Interviewer: The starting design is an 88-residue minibinder against a TetR/AcrR family transcriptional regulator C-terminal ligand-binding domain-containing protein from Oscillatoriales.

The target sequence is: MASRAGVGKTTIYRWYNSKEELVADAIESLRQDVVLPETGNLWKDIDALIESAAQITLNPLGRQTVASIVSTASNHPRFAEIYWTKYLQPRRQAFSIVLERAKKRGEIQADIDPNLVFDTISGIMLYTLIFPPANESWETYIRRVLTFLLRS

The binder starts as: MRFVRFMLLSSWPAEAGGRRVLRLLVHAQADDGRVYLLVVQVDPETLEVYGAIDILPLGFDEEEQPEQGERVHREALRLLDEARRRRQ

The two are predicted to dock like this:
Amino acid sequence: MASRAGVGKTTIYRWYNSKEELVADAIESLRQDVVLPETGNLWKDIDALIESAAQITLNPLGRQTVASIVSTASNHPRFAEIYWTKYLQPRRQAFSIVLERAKKRGEIQADIDPNLVFDTISGIMLYTLIFPPANESWETYIRRVLTFLLRS
Amino acid sequence: MRFVRFMLLSSWPAEAGGRRVLRLLVHAQADDGRVYLLVVQVDPETLEVYGAIDILPLGFDEEEQPEQGERVHREALRLLDEARRRRQ
């Protein structure tokens, strides 16, 4: 009978250099959904972003995926760093571009900190995974929060 | 444990060990409600499955649970086929 060592080779062949690199690659594969509209109007651009985020947040499977990522990040600092670098930071930067353009158009005050706005709304979006708004749609709630954050 | 639901989140080409592979990111929900994120690696031309790797990790190992590993392979390929038909 032939040796079974040949049968296990695919499971001992690592088709990746390290698990961390595989994690980074997988997280980056999700990043391409970052498409920022440039309509020349802040609130049209924000509405498009809210609609995109709603498709993920209101989908039960998407919600479960985000919850699993957050749980893992809380227990694994290396995973959290990869998620920040490969997924969140590019979105944060793209969001900053939208707000900086709105500042130049005079739609919001020049002293608004786009990174702080992003970090704040991201935290609220995570909060709504567990405690969704009771008396309005998720989109209406997120827009209301952004309206508050962007007023001076 | 037993997987009860699958969804394909993304697919992308990669290279590993000097070899081209297609990577599939699969959401797999277990019967206890936990969600696994698995990278399934396949040959881009033949669709031969090389394996599935738990990236979160929650401890799924297809060698320890070969029946569930086989199911992951079948569902990943089915989902890939569905995704390709929708784009055509």

How does it sit?

Designer: All structures and outcomes here are computed, and none is confirmed by experiment. The binder lays four strands against a largely helical surface. Its Ser10 and Trp12 hydrogen-bond to target Ser29 and Asp25 respectively, and its Arg23 forms a salt bridge with that aspartate. Binder Leu9, Leu25 and Val39 cover a nonpolar patch of target Leu22, Ala26 and Leu30. Binder His27, Val35 and Leu37 follow the target helix from Leu61 to Ile69, while several other side chains gather around target Trp15.

Interviewer: What happens with binder Ser10 to Met, in the first strand?

Designer: The mutant is predicted to bind far worse than the starting design. Serine rests against target Ser29 and hydrogen-bonds to it. Methionine is longer and has no hydroxyl, so it may suit that polar spot poorly, but the mutant cannot be placed reliably enough to read its contacts.

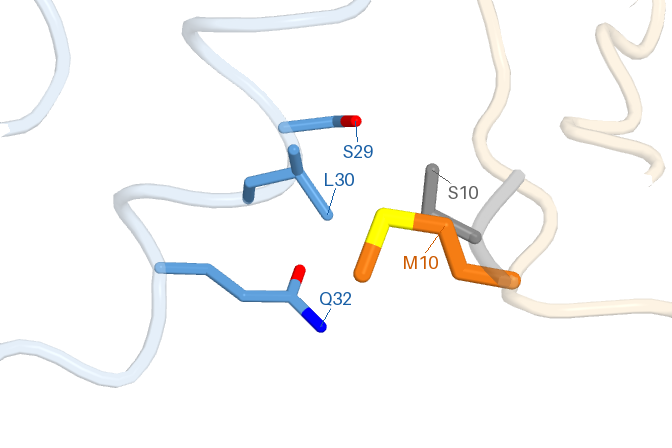
Binder Ser10 to Met near target Ser29, Leu30 and Gln32, with the old side chain gray, the new one orange and target residues blue. These views use one predicted model apiece and draw its polar contacts as dashes; the text follows the consensus of the predictions, so the two can differ.

Interviewer: And Glu63 to Asn, in a binder loop?

Designer: It scores about level with the start. Glutamate only grazes target Gly8, and asparagine finds no lasting partner. Binder Pro57 picks up contact with target His76, without evident benefit.

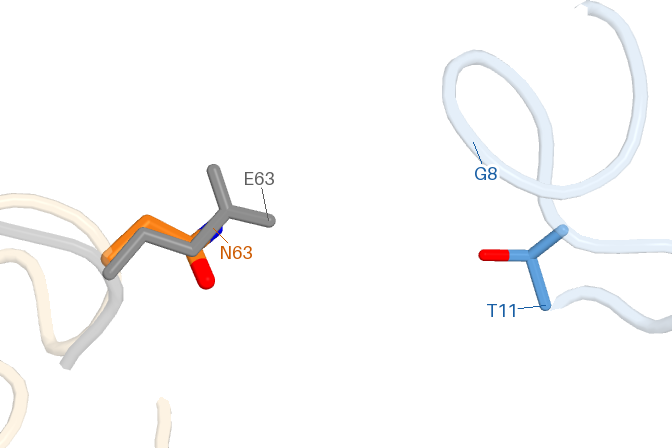
Binder Glu63 to Asn, with target Gly8 and Thr11.

Interviewer: How about Val39 to Trp, in the binder's third strand?

Designer: That is predicted to weaken binding greatly. Valine touches target Leu22, whereas tryptophan also reaches Ile12, Tyr16 and Ala26. Binder Arg23 gains a hydrogen bond to target Tyr16, but binder Ser10 and Trp12 lose theirs to Ser29 and Asp25. The bulky ring may make its contacts at the expense of the first strand's fit.

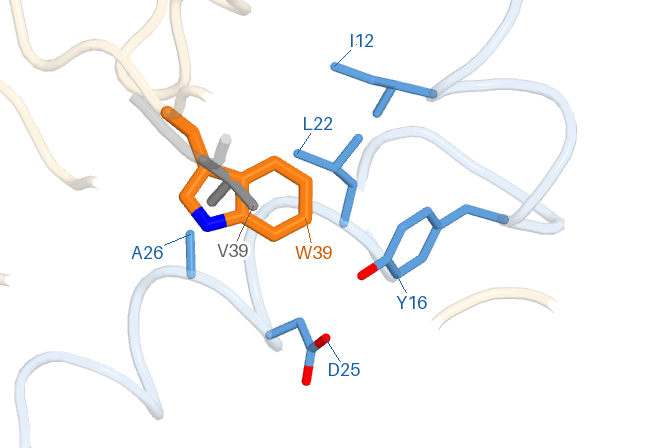
Binder Val39 to Trp among target Ile12, Tyr16, Leu22 and Ala26.

Interviewer: What does Glu63 to Asp do in the binder loop?

Designer: Predicted binding is essentially unchanged. The shorter side chain keeps the negative charge and trades a glancing contact with target Gly8 for an equally faint one with Thr11.

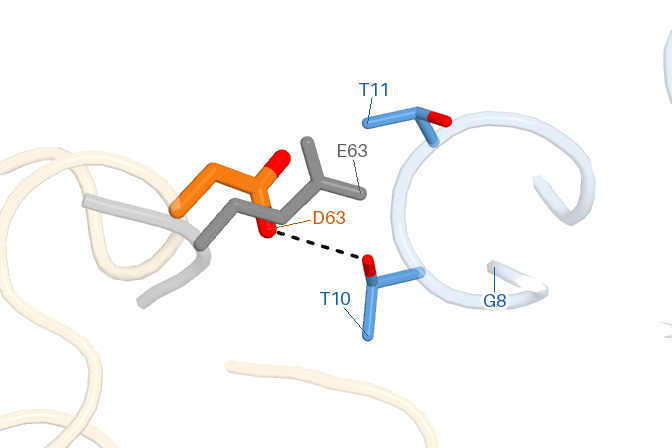
Binder Glu63 to Asp, with target Gly8, Thr10 and Thr11.

Interviewer: Back in the first strand, what about binder Trp12 to Asn?

Designer: This mutant scores far below the start. Tryptophan spreads across target Asp25, Ala26 and Ser29 and hydrogen-bonds to Asp25. Asparagine instead bonds to the Ser29 backbone and touches Gln32. The binder shifts, its Ser10 leaves target Ser29, and its Arg23 exchanges a bond to the target Trp15 backbone for one to Tyr16. A small amide apparently cannot replace a broad ring that also donates a hydrogen bond.

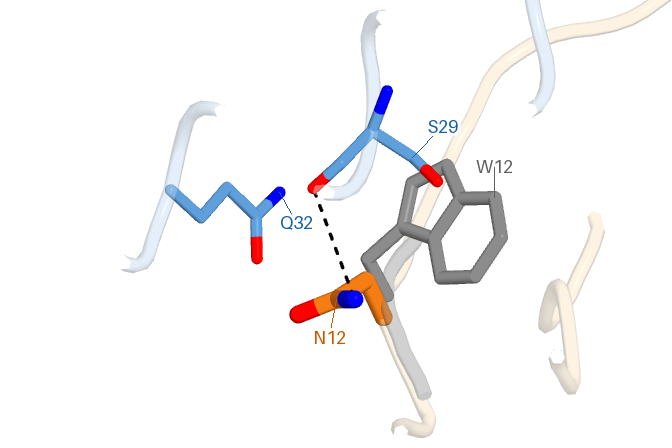
Binder Trp12 to Asn near target Ser29 and Gln32, with the old binder overlaid on the new pose.

Interviewer: And binder Leu37 to Lys, in the third strand?

Designer: It is predicted to bind much more weakly. Leucine lies against target Thr65 and Ile69, and lysine keeps only Thr65. The binder moves, losing hydrogen bonds to target Thr65 and Ser68 and contact with Phe79. A charged group is probably costly on this fairly nonpolar part of the helix. The starting design remains the current lead.

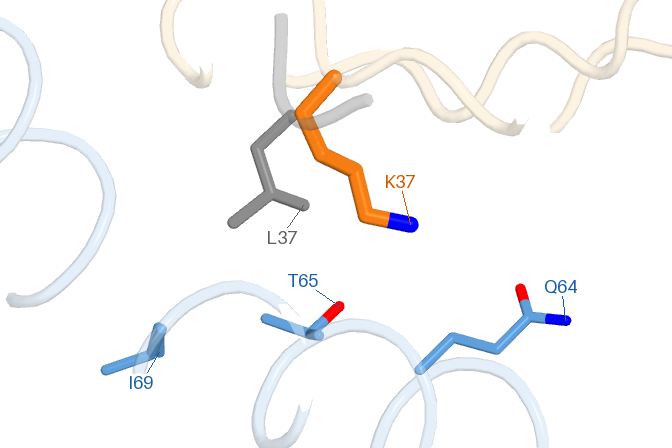
Binder Leu37 to Lys beside target Gln64, Thr65 and Ile69.

Interviewer: What comes of Ile53 to Arg, in the binder's fourth strand?

Designer: The mutant is predicted to bind better and becomes the current lead. Arginine keeps isoleucine's contacts with target Tyr16 and Leu22 and adds Trp15, plausibly because its long chain and flat charged tip lie well against aromatic rings. The binder also resettles, gaining hydrogen bonds from its His27 to the target Leu61 backbone and from its Gln29 to target Gln64. Meanwhile its Arg19 and Tyr50 draw back from Trp15, and its Val35 loses a backbone bond to target Ser68, so the effect may not be purely local.

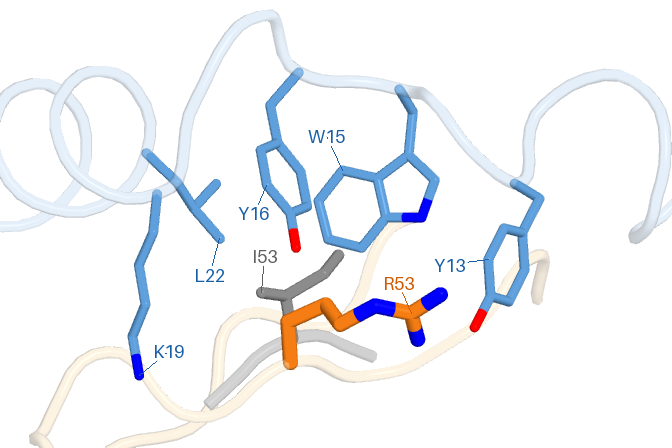
Binder Ile53 to Arg, with target Trp15, Tyr16 and Leu22.

Interviewer: With Arg53 in place, how does the binder loop mutation Leu56 to Met fare?

Designer: It scores about the same as the current lead, so leucine stays. Both residues touch target Thr72 and Phe79 and bond through their backbone to Lys19, and methionine adds Ser68. Either hydrophobic side chain seems adequate.

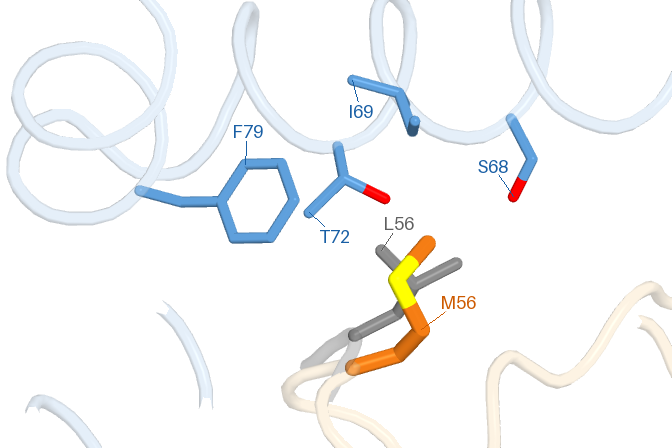
Binder Leu56 to Met near target Ser68, Thr72 and Phe79.

Interviewer: And Pro57 to Asp, next door in that loop?

Designer: The mutation is predicted to weaken binding. Proline sits against target Thr72 and His76, and aspartate gives that up for a salt bridge with Lys19. Binder Glu62 also pairs with target Lys9, but binder Ile55 loses target Val23 and Ala26, and the bond to the target Leu61 backbone goes. The charge pairs apparently do not repay these losses, and proline's stiffness may matter too.

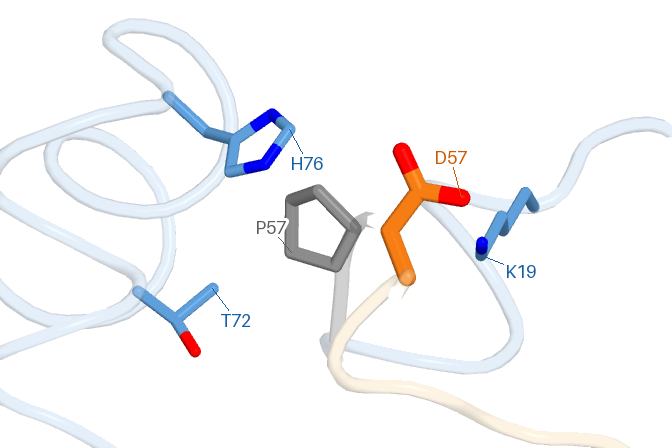
Binder Pro57 to Asp, with target Lys19, Thr72 and His76.

Interviewer: What about His27 to Ala, in the binder's second strand?

Designer: This one is predicted to bind more tightly, so the current lead now carries Ala27 and Arg53. Histidine touches target Leu61 and Gln64 and hydrogen-bonds to Thr65 and the Leu61 backbone. Alanine merely touches Leu61, and binder Gln29 loses its bond to Gln64. However, Gln29 now meets Leu61, and binder Val35 settles onto Leu61 and Thr65. The smaller residue may let its neighbours fit the helix more closely, outweighing the lost bonds.

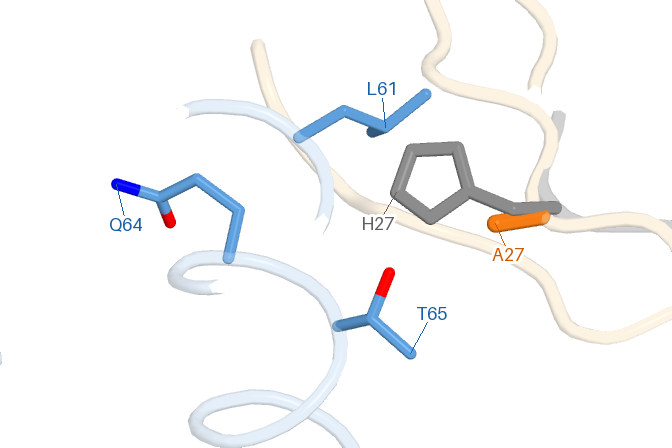
Binder His27 to Ala beside target Leu61, Gln64 and Thr65.

Interviewer: How does binder Arg53 to Thr compare, in the fourth strand?

Designer: It scores below the current lead, and arginine stays. Threonine keeps target Leu22 but loses Trp15, as do binder Arg23 and Gln41. A new salt bridge from binder Asp54 to target Lys19 does not compensate. Since isoleucine also misses Trp15, reaching that ring is a plausible source of arginine's advantage.

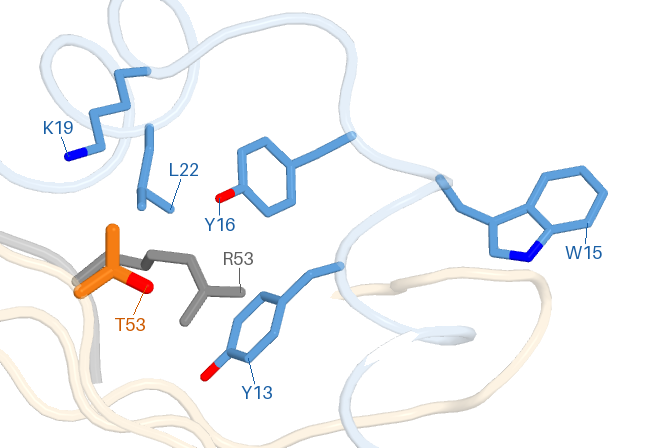
Binder Arg53 to Thr near target Trp15, Lys19 and Leu22.

Interviewer: And Ala52 to Ser, on the same strand?

Designer: There is no appreciable change in predicted binding. Alanine just brushes target Trp15, and serine makes no consistent contact, leaving its hydroxyl without a partner across the interface.

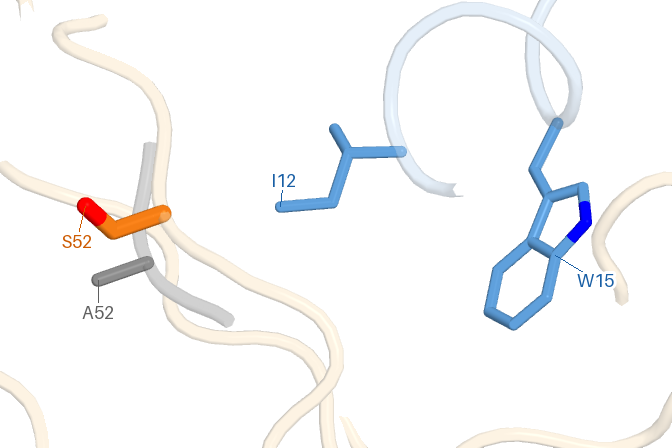
Binder Ala52 to Ser, with target Ile12 and Trp15.

Interviewer: What does Gln41 to Trp do in the binder's third strand?

Designer: It roughly ties with the current lead and is not kept. Glutamine touches target Trp15, while tryptophan adds Ile12, Tyr16 and Leu22. Elsewhere, hydrogen bonds form to target Gln64 and Tyr16, but binder Trp12 and Arg23 lose theirs to Asp25 and the Trp15 backbone. The gains and losses seem to cancel.

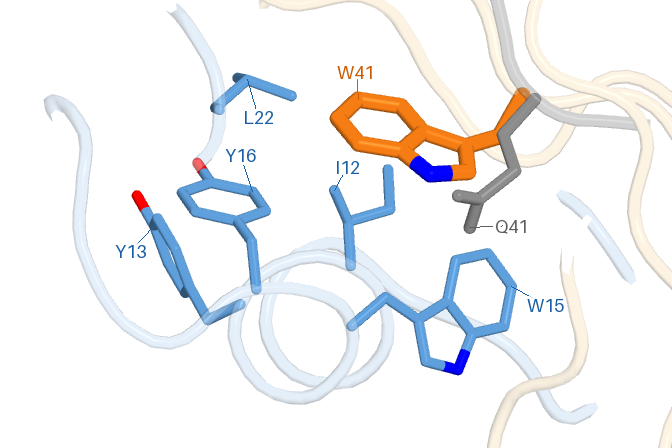
Binder Gln41 to Trp among target Ile12, Trp15, Tyr16 and Leu22.

Interviewer: How about Glu63 to Tyr, in the binder loop?

Designer: The mutant is predicted to bind about equally well. Glutamate has no stable partner in the current lead, and tyrosine leans on target Arg4. With asparagine and aspartate also neutral, this position appears to contribute little.

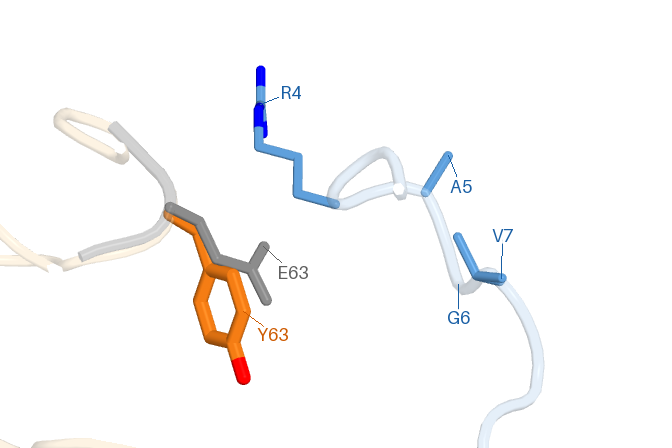
Binder Glu63 to Tyr near target Arg4, Ala5, Gly6 and Val7.

Interviewer: And Ile55 to Val, just past the binder's fourth strand?

Designer: Predicted binding hardly moves. Isoleucine touches target Leu22, and valine also meets Val23 and Ala26. Binder Arg19 gains a hydrogen bond to target Tyr13, while binder Arg23 and Leu37 lose touch with target Leu22 and Thr65 respectively. Both branched, nonpolar residues seem to fit, and isoleucine stays.

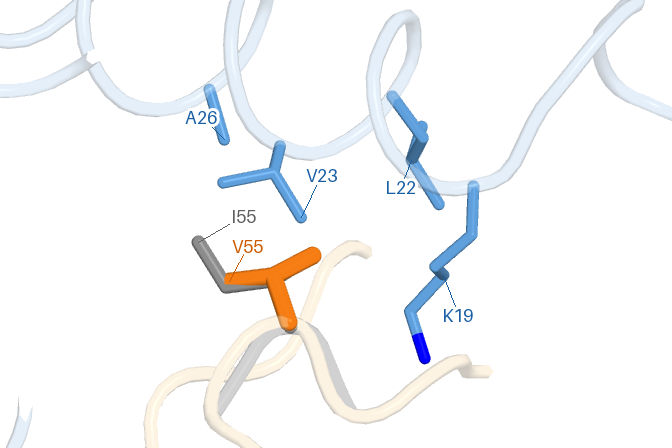
Binder Ile55 to Val beside target Leu22, Val23 and Ala26.

Interviewer: What happens with Tyr50 to Phe, in the binder's fourth strand?

Designer: It scores on a par with the current lead. Tyrosine only skims target Trp15, and phenylalanine lightly brushes Lys9, Thr10 and Trp15. Binder Arg53 gains contact with target Tyr16. The hydroxyl looks dispensable, though removing it brings no advantage.

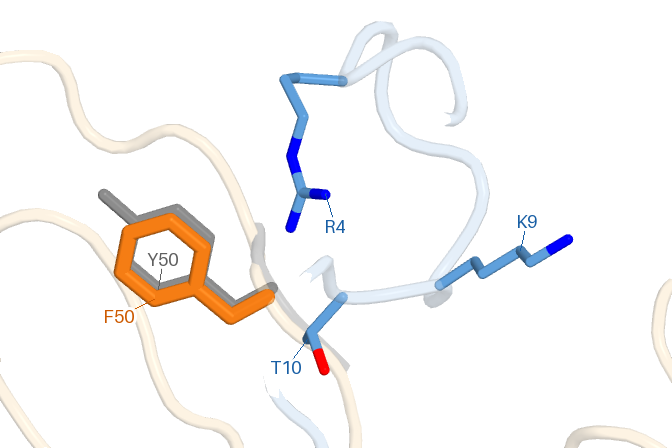
Binder Tyr50 to Phe, with target Arg4, Lys9 and Thr10.

Interviewer: Which design comes out best overall?

Designer: The one combining Ile53 to Arg and His27 to Ala. It is predicted to bind far better than the start, with a confidently modelled interface.

Its sequence is: MRFVRFMLLSSWPAEAGGRRVLRLLVAAQADDGRVYLLVVQVDPETLEVYGARDILPLGFDEEEQPEQGERVHREALRLLDEARRRRQ

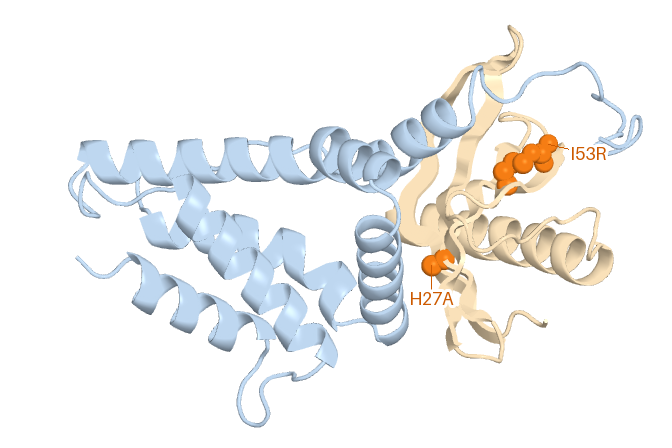
The final complex, with the target pale blue, the binder pale orange, and binder Ala27 and Arg53 side chains as orange spheres.

Interviewer: So what does this target want from a binder?

Designer: The predictions favor a small hydroxyl side chain at binder position 10 and tryptophan at 12, facing target Ser29 and Asp25, with binder Arg23 retained as a salt-bridge partner. They favor compact valine at 39 against target Leu22, nonpolar leucine at 37 against target Thr65 and Ile69, and leucine or methionine at 56 followed by proline. Long arginine suits position 53, where it reaches target Trp15, and small alanine suits 27, beside target Leu61.

They argue against methionine at 10, a small amide at 12, great bulk at 39, lysine at 37, aspartate at 57 and short branched residues at 53. The substitutions at binder positions 41, 50, 52, 55 and 63 make little difference. Added contacts and salt bridges do not by themselves improve predicted binding, so judge each side chain also by what its neighbours gain or lose.